The target is an SRPBCC domain-containing protein from Streptomycetaceae.

Target sequence: MTVTHPWPWPPAHQPDRSALAVHNDVTTDLSPHDLWPVLLAAANWPTWYANARHVVLPPGQRHLALGTTFTWTTFHLRIESTVRECVPESRLAWDGRALGAAGYHRWALHPTAGGGTHLVTEEVQHGPAARLAAPAMRRALQRRHQIWLEGLVRHTRRNLA

Starting minibinder: MTKNSEILKGMKEAVKKFLKKKGKSKDNKKILKAAYKIAKSFFKVDDDDDDDLELLDEIFGGP

All structures and binding outcomes described here are predicted by computer, and none has been measured.

## Mutant 1

True or false: with K3E/F18I/A34E, the binder no longer binds as well as its parent, the starting design.

True, predicted binding is far weaker. E3 gains a salt bridge to target R139, but I18 largely loses the phenylalanine's packing on target L132. E34 also puts a charge against the target's hydrophobic L99, a possible further cost.

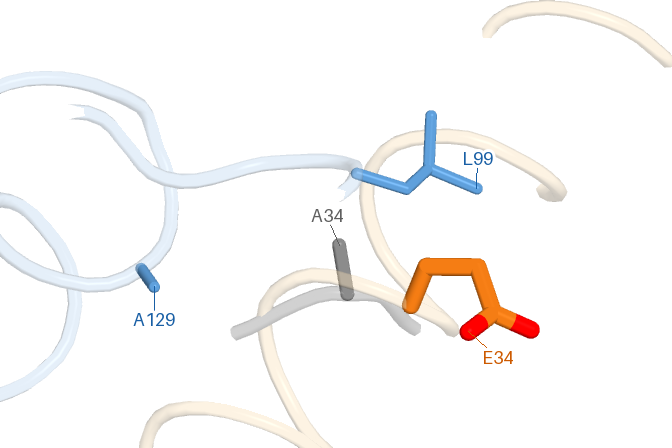
A34E near target L99 and A129, with the old side chain gray, the new one orange and target residues blue. Dashes in these pictures mark polar contacts in a single prediction; the description keeps to bonds found in a majority of the models.

## Mutant 2

True or false: T2Q/I31V/A34F strengthens binding.

False; predicted binding is essentially unchanged, so the parent stays. V31 still meets target P128 and A129, and F34 still meets L99, suggesting latitude in size. Q2 adds a backbone hydrogen bond to target R139, while binder K37 leaves L99.

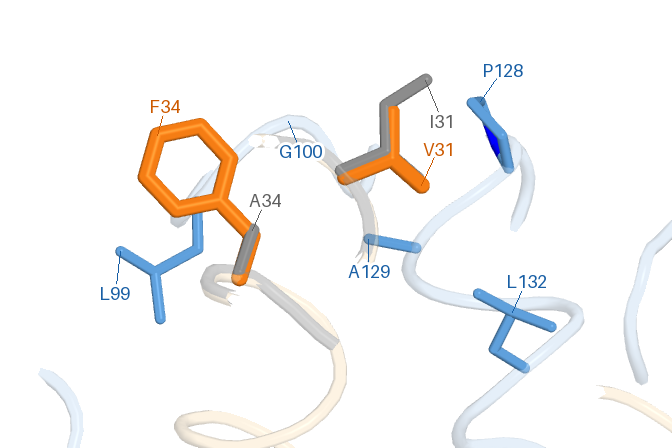
I31V/A34F beside target L99, P128 and A129.

## Mutant 3

Does binding get worse or better with A39L/S41A/V45A?

Far worse, by prediction. L39 and A41 gain packing on target A133 and H76 respectively, but the shortened A45 stops packing against target R144. Binder A34, I38 and D46 also lose contacts, so helix 2 may sit less snugly.

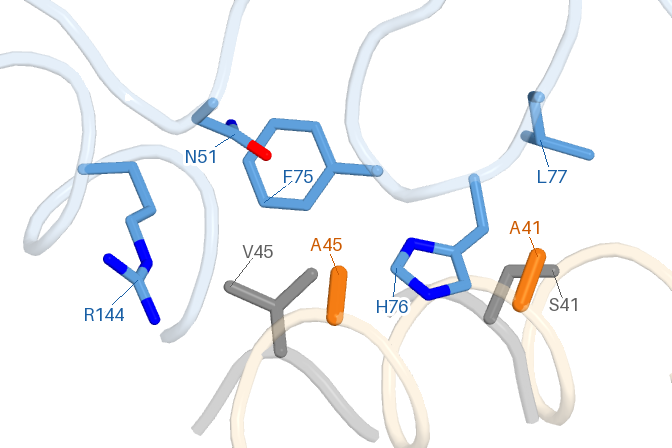
S41A/V45A near target F75, H76, L77 and R144.

## Mutant 4

True or false: S41G/L55R makes a weaker binder.

False; computed binding barely shifts, and the parent stays. G41 gives up target L77, but binder I38 picks it up, perhaps compensating. R55, in helix 3, makes no lasting target contact.

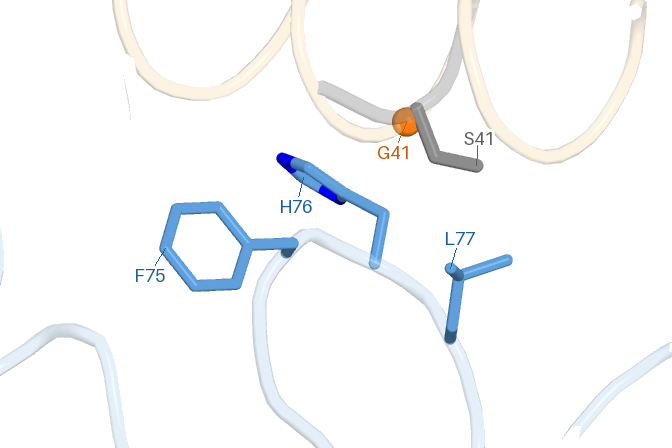
S41G beside target F75, H76 and L77.

## Mutant 5

Is K3T/A14N/S41G a gain or a loss for binding?

A predicted gain, and this mutant becomes the parent. In helix 1, where alanine only grazed target L132, N14 packs against it and hydrogen-bonds to the backbone of R131 and L132. T3 stays peripheral and G41 sheds packing, so the new amide is a plausible cause, though it is not tested alone.

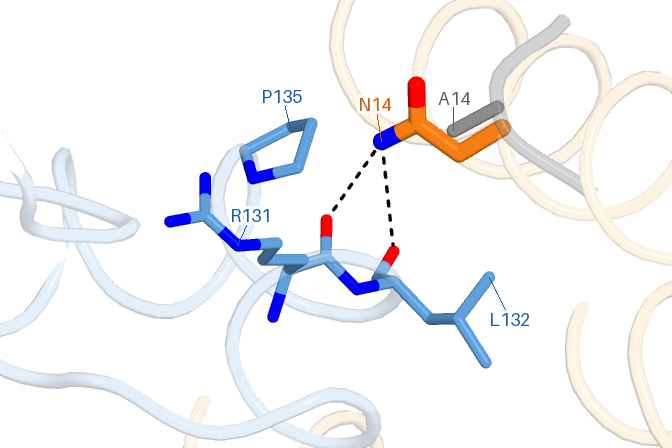
A14N beside target R131, L132 and P135.

## Mutant 6

True or false: with V15E/I31Q/A35F, the binder falls short of the parent.

True, it is predicted to bind far less well. F35 extends to target A133 while binder I38 loses that contact, suggesting crowding. E15 and Q31 also bring polar groups near the target's nonpolar L132 and P128.

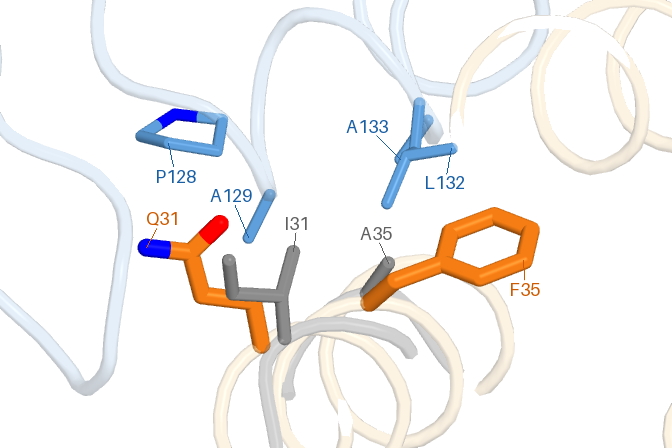
I31Q/A35F near target P128, A129, L132 and A133.

## Mutant 7

True or false: G41I/V45T/D46Q improves binding.

False; modelled binding gets weaker. I41 gains packing on target F75 and L77, but the end of helix 2 lets go. The valine's contacts with target F75 and R144 disappear, as do the aspartate's salt bridges to R143 and R144.

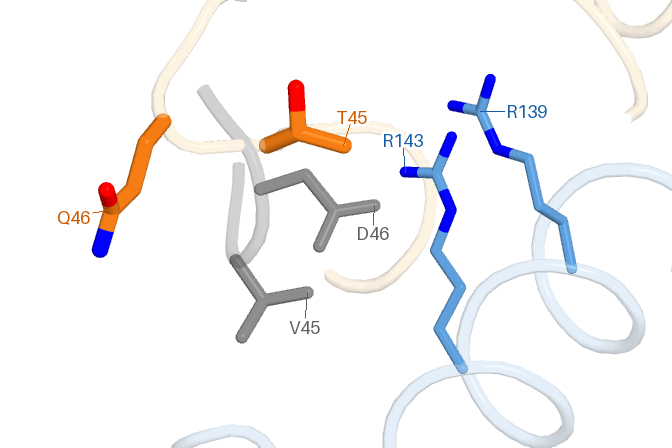
V45T/D46Q near target R139 and R143, with the old binder overlaid on the new pose.

## Mutant 8

Is binding worse or better with N4M/F18L?

Worse, the prediction says. Methionine lacks the amide of N4, and the hydrogen bond to target R139 is lost. L18 still reaches target L132, now joined by binder I31 and F60, but the added packing apparently does not compensate.

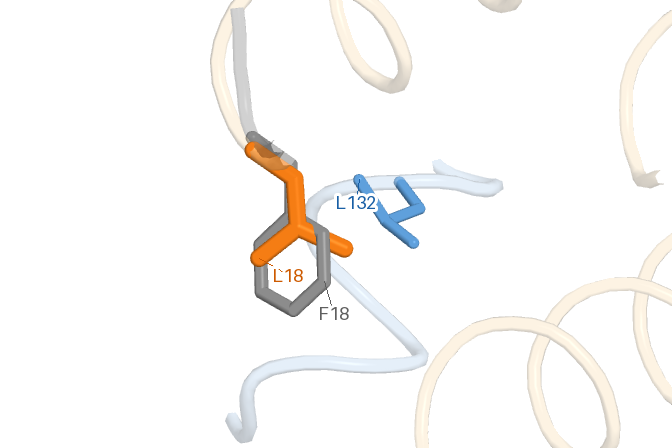
F18L beside target L132.

## Mutant 9

True or false: A35D/I38W weakens the binder.

True, it is predicted to be far weaker, with no reliable placement on the target. In the parent, A35 rests on target A129 and L132, and I38 on L99, A133 and M137. A charge and a bulky ring together probably fit this nonpolar patch poorly.

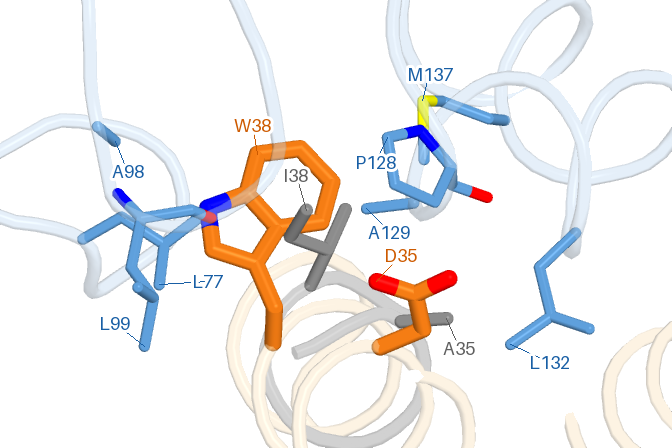
A35D/I38W with target L99, A129, L132 and M137.

## Mutant 10

Would you call G10A/I31D/K44F a gain or a loss?

A computed loss. A10 gains packing on target P135 and F44 remains marginal, but D31 sets a carboxylate against the target's nonpolar P128, which may be costly. Binder V45 also loses its backbone hydrogen bond to target R144.

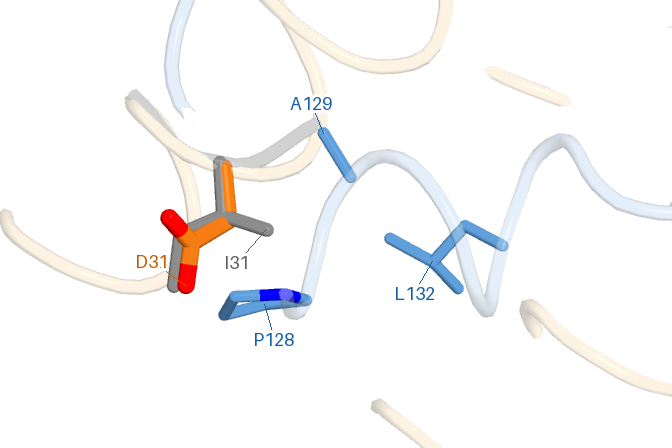
I31D near target P128, A129 and L132.

## Mutant 11

True or false: with A34M/F42L/D46W, the binder no longer matches the parent.

False; it is expected to bind about as well, and the parent stays. L42 loses target L77 and L141, and W46 forfeits the salt bridges. New packing, by W46 on target R139 and A140 and by M34 on target G100, may offset this.

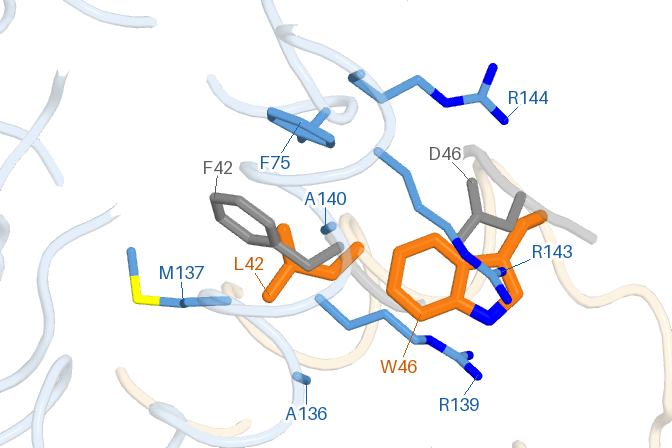
F42L/D46W near target F75, M137, R139, A140, R143 and R144.

## Mutant 12

True or false: N4E/D46R tightens binding.

False; predicted binding weakens. R46 replaces the salt bridges with a positive charge near target R139, a likely repulsion. Binder positions 2 and 4 also lose their hydrogen bonds to that arginine, despite the complementary charge of E4.

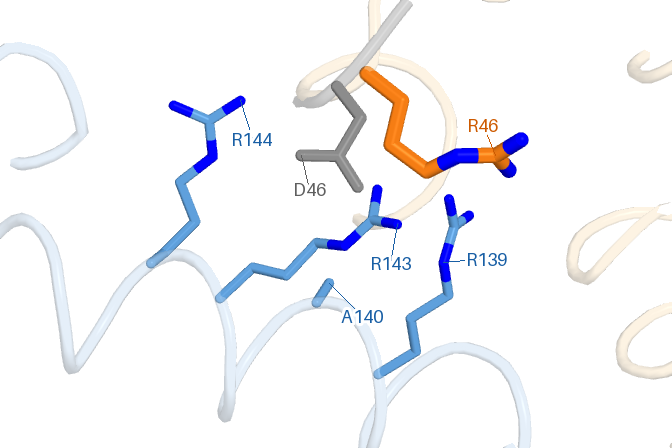
D46R among target R139, R143 and R144.

## Mutant 13

Does V15F/L32F make binding worse or better?

Much worse, as modelled. F32 gains packing on target L132, while F15 only brushes it. Binder N14 loses its hydrogen bond to L132 and M11 leaves target A133, so the added bulk may disturb the seating of helix 1.

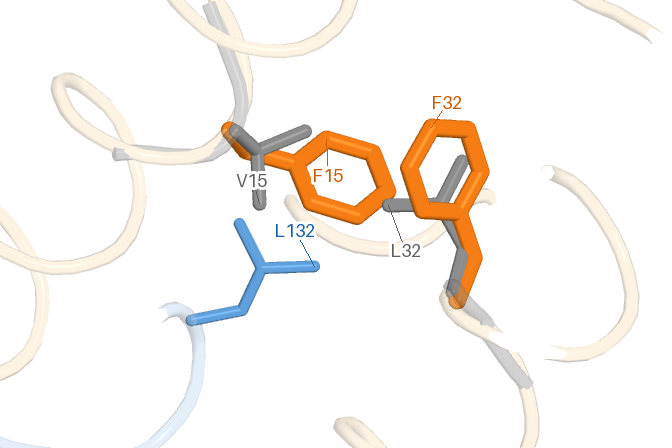
V15F/L32F around target L132.

## Mutant 14

True or false: N14L/A39R/F60M yields a weaker binder.

True, far weaker in the prediction. L14 lies against target L132 and P135, but its side chain cannot hydrogen-bond as asparagine does. R39 meets target A136, perhaps displacing binder M11, which loses that contact. M60 gives up only a glancing touch.

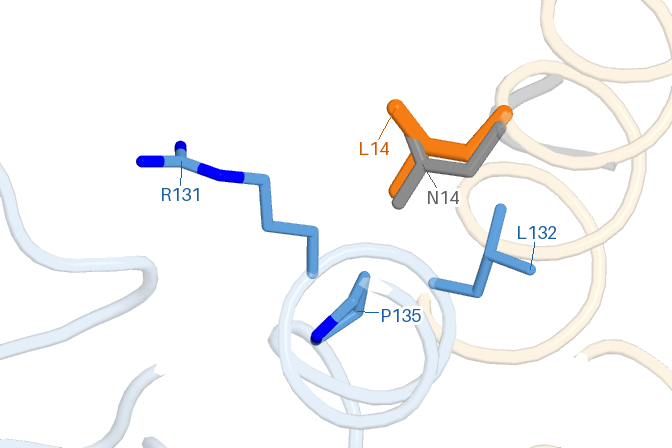
N14L beside target R131, L132 and P135.

## Mutant 15

In your view, is T3Q/G41M/K44H a gain or a loss?

A predicted loss. Q3 gains a hydrogen bond to target R143, and M41 packs against target H76 and L77. However, H44 makes no lasting contact, and binder T2 loses its backbone hydrogen bond to target R139. These mixed changes do not clearly explain the result.

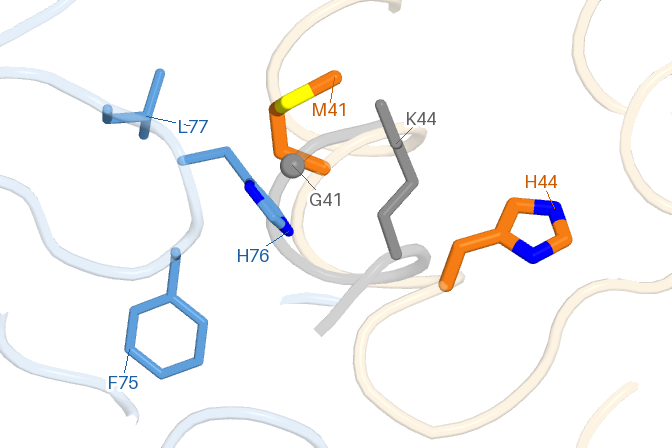
G41M/K44H near target F75, H76 and L77.

## Mutant 16

True or false: with L32M/A34N/D46L, the binder holds less well than the parent.

False; predicted binding is about equal, and the parent stays. M32 and N34 keep the old contacts. Like tryptophan earlier, L46 trades salt bridges for packing on target R139 and A140. That seems sufficient, even with hydrogen bonding lost at binder N4 and N14.

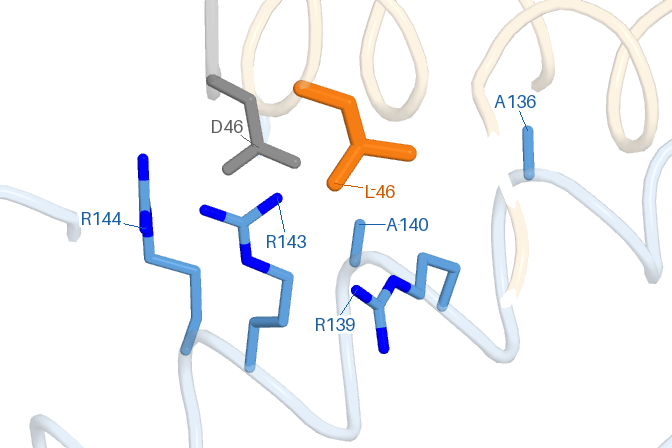
D46L near target R139, A140, R143 and R144.

## Mutant 17

True or false: T2W/M11W/G41F strengthens binding.

False; computed binding gets far weaker. W11 hydrogen-bonds to the backbone of target L132 but leaves A133, while binder N14 loses its hydrogen bonds and I7 leaves target A136. Bulk may be unseating helix 1. W2 also loses the backbone bond to target R139, although F41 adds packing.

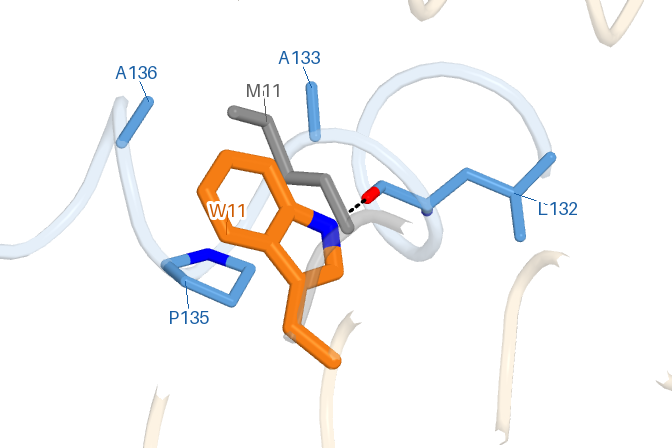
M11W beside target L132, A133, P135 and A136.

## Mutant 18

Can you tell whether binding gets worse or better with I7V/A34K?

Better, by prediction, and this mutant becomes the parent. V7 retains target P135, A136 and R139, and K34 retains L99. Target R139 gains a backbone hydrogen bond with binder T3 and a salt bridge with D46. The benefit may therefore be indirect, and neither substitution can be credited alone.

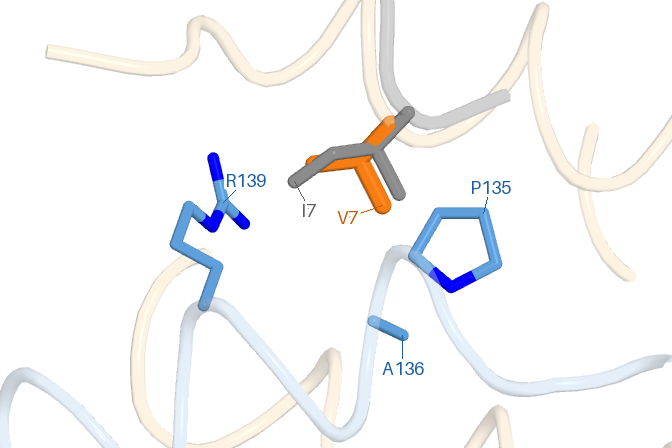
I7V beside target P135, A136 and R139.

## Mutant 19

True or false: A35G/A39G makes the binder weaker.

True, predicted binding drops steeply, and no dependable pose emerges. Glycine removes the methyl groups resting on target A129, L132 and A133, and may also destabilize helix 2.

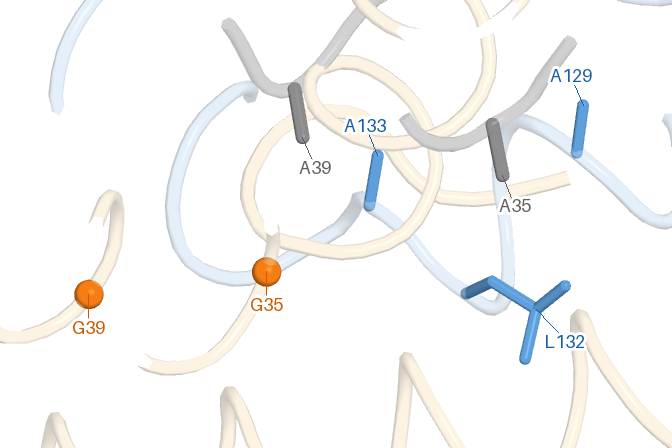
A35G/A39G near target A129, L132 and A133, with the mutant overlaid on the parent's pose.

## What the target wants

The best design overall carries K3T/I7V/A14N/A34K/S41G and is predicted to bind far better than the start.

Final sequence: MTTNSEVLKGMKENVKKFLKKKGKSKDNKKILKKAYKIAKGFFKVDDDDDDDLELLDEIFGGP

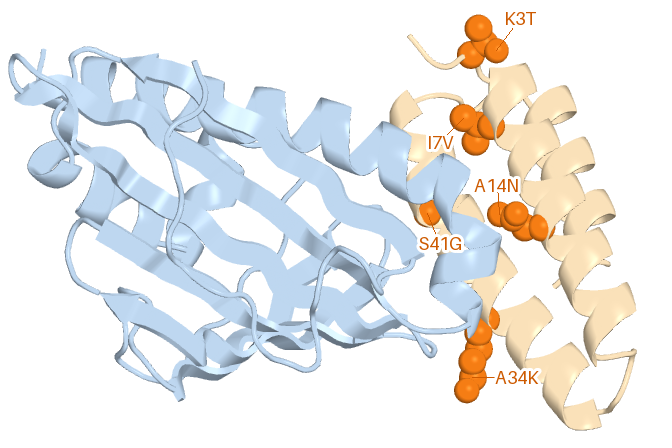
The final complex, with the target pale blue, the binder pale orange and side chains that differ from the start as orange spheres.

The predictions favor a closely fitted hydrophobic face. Binder V7, M11 and F18 in helix 1, and I31, I38, F42 and V45 in helix 2, cover the target's helical surface from P128 to R144, along with F75, L77 and L99. Alanine appears to suit binder positions 35 and 39: every mutant changing either fares far worse, though none changes one alone.

Around that face, they favor asparagine at binder position 14 to reach the target backbone, and hydrogen bonds from positions 2 to 4 to target R139. Binder D46 complements the target's arginines, although mutants with leucine or tryptophan there hold level. Position 34 accepts varied side chains, and glycine suffices at 41.

The predictions argue against positive charge at binder position 46, negative charge at 31 or 35, replacing V45, and extra bulk at 11, 15, 38 or 41. Each of these cautions is inferred from mutants carrying several substitutions.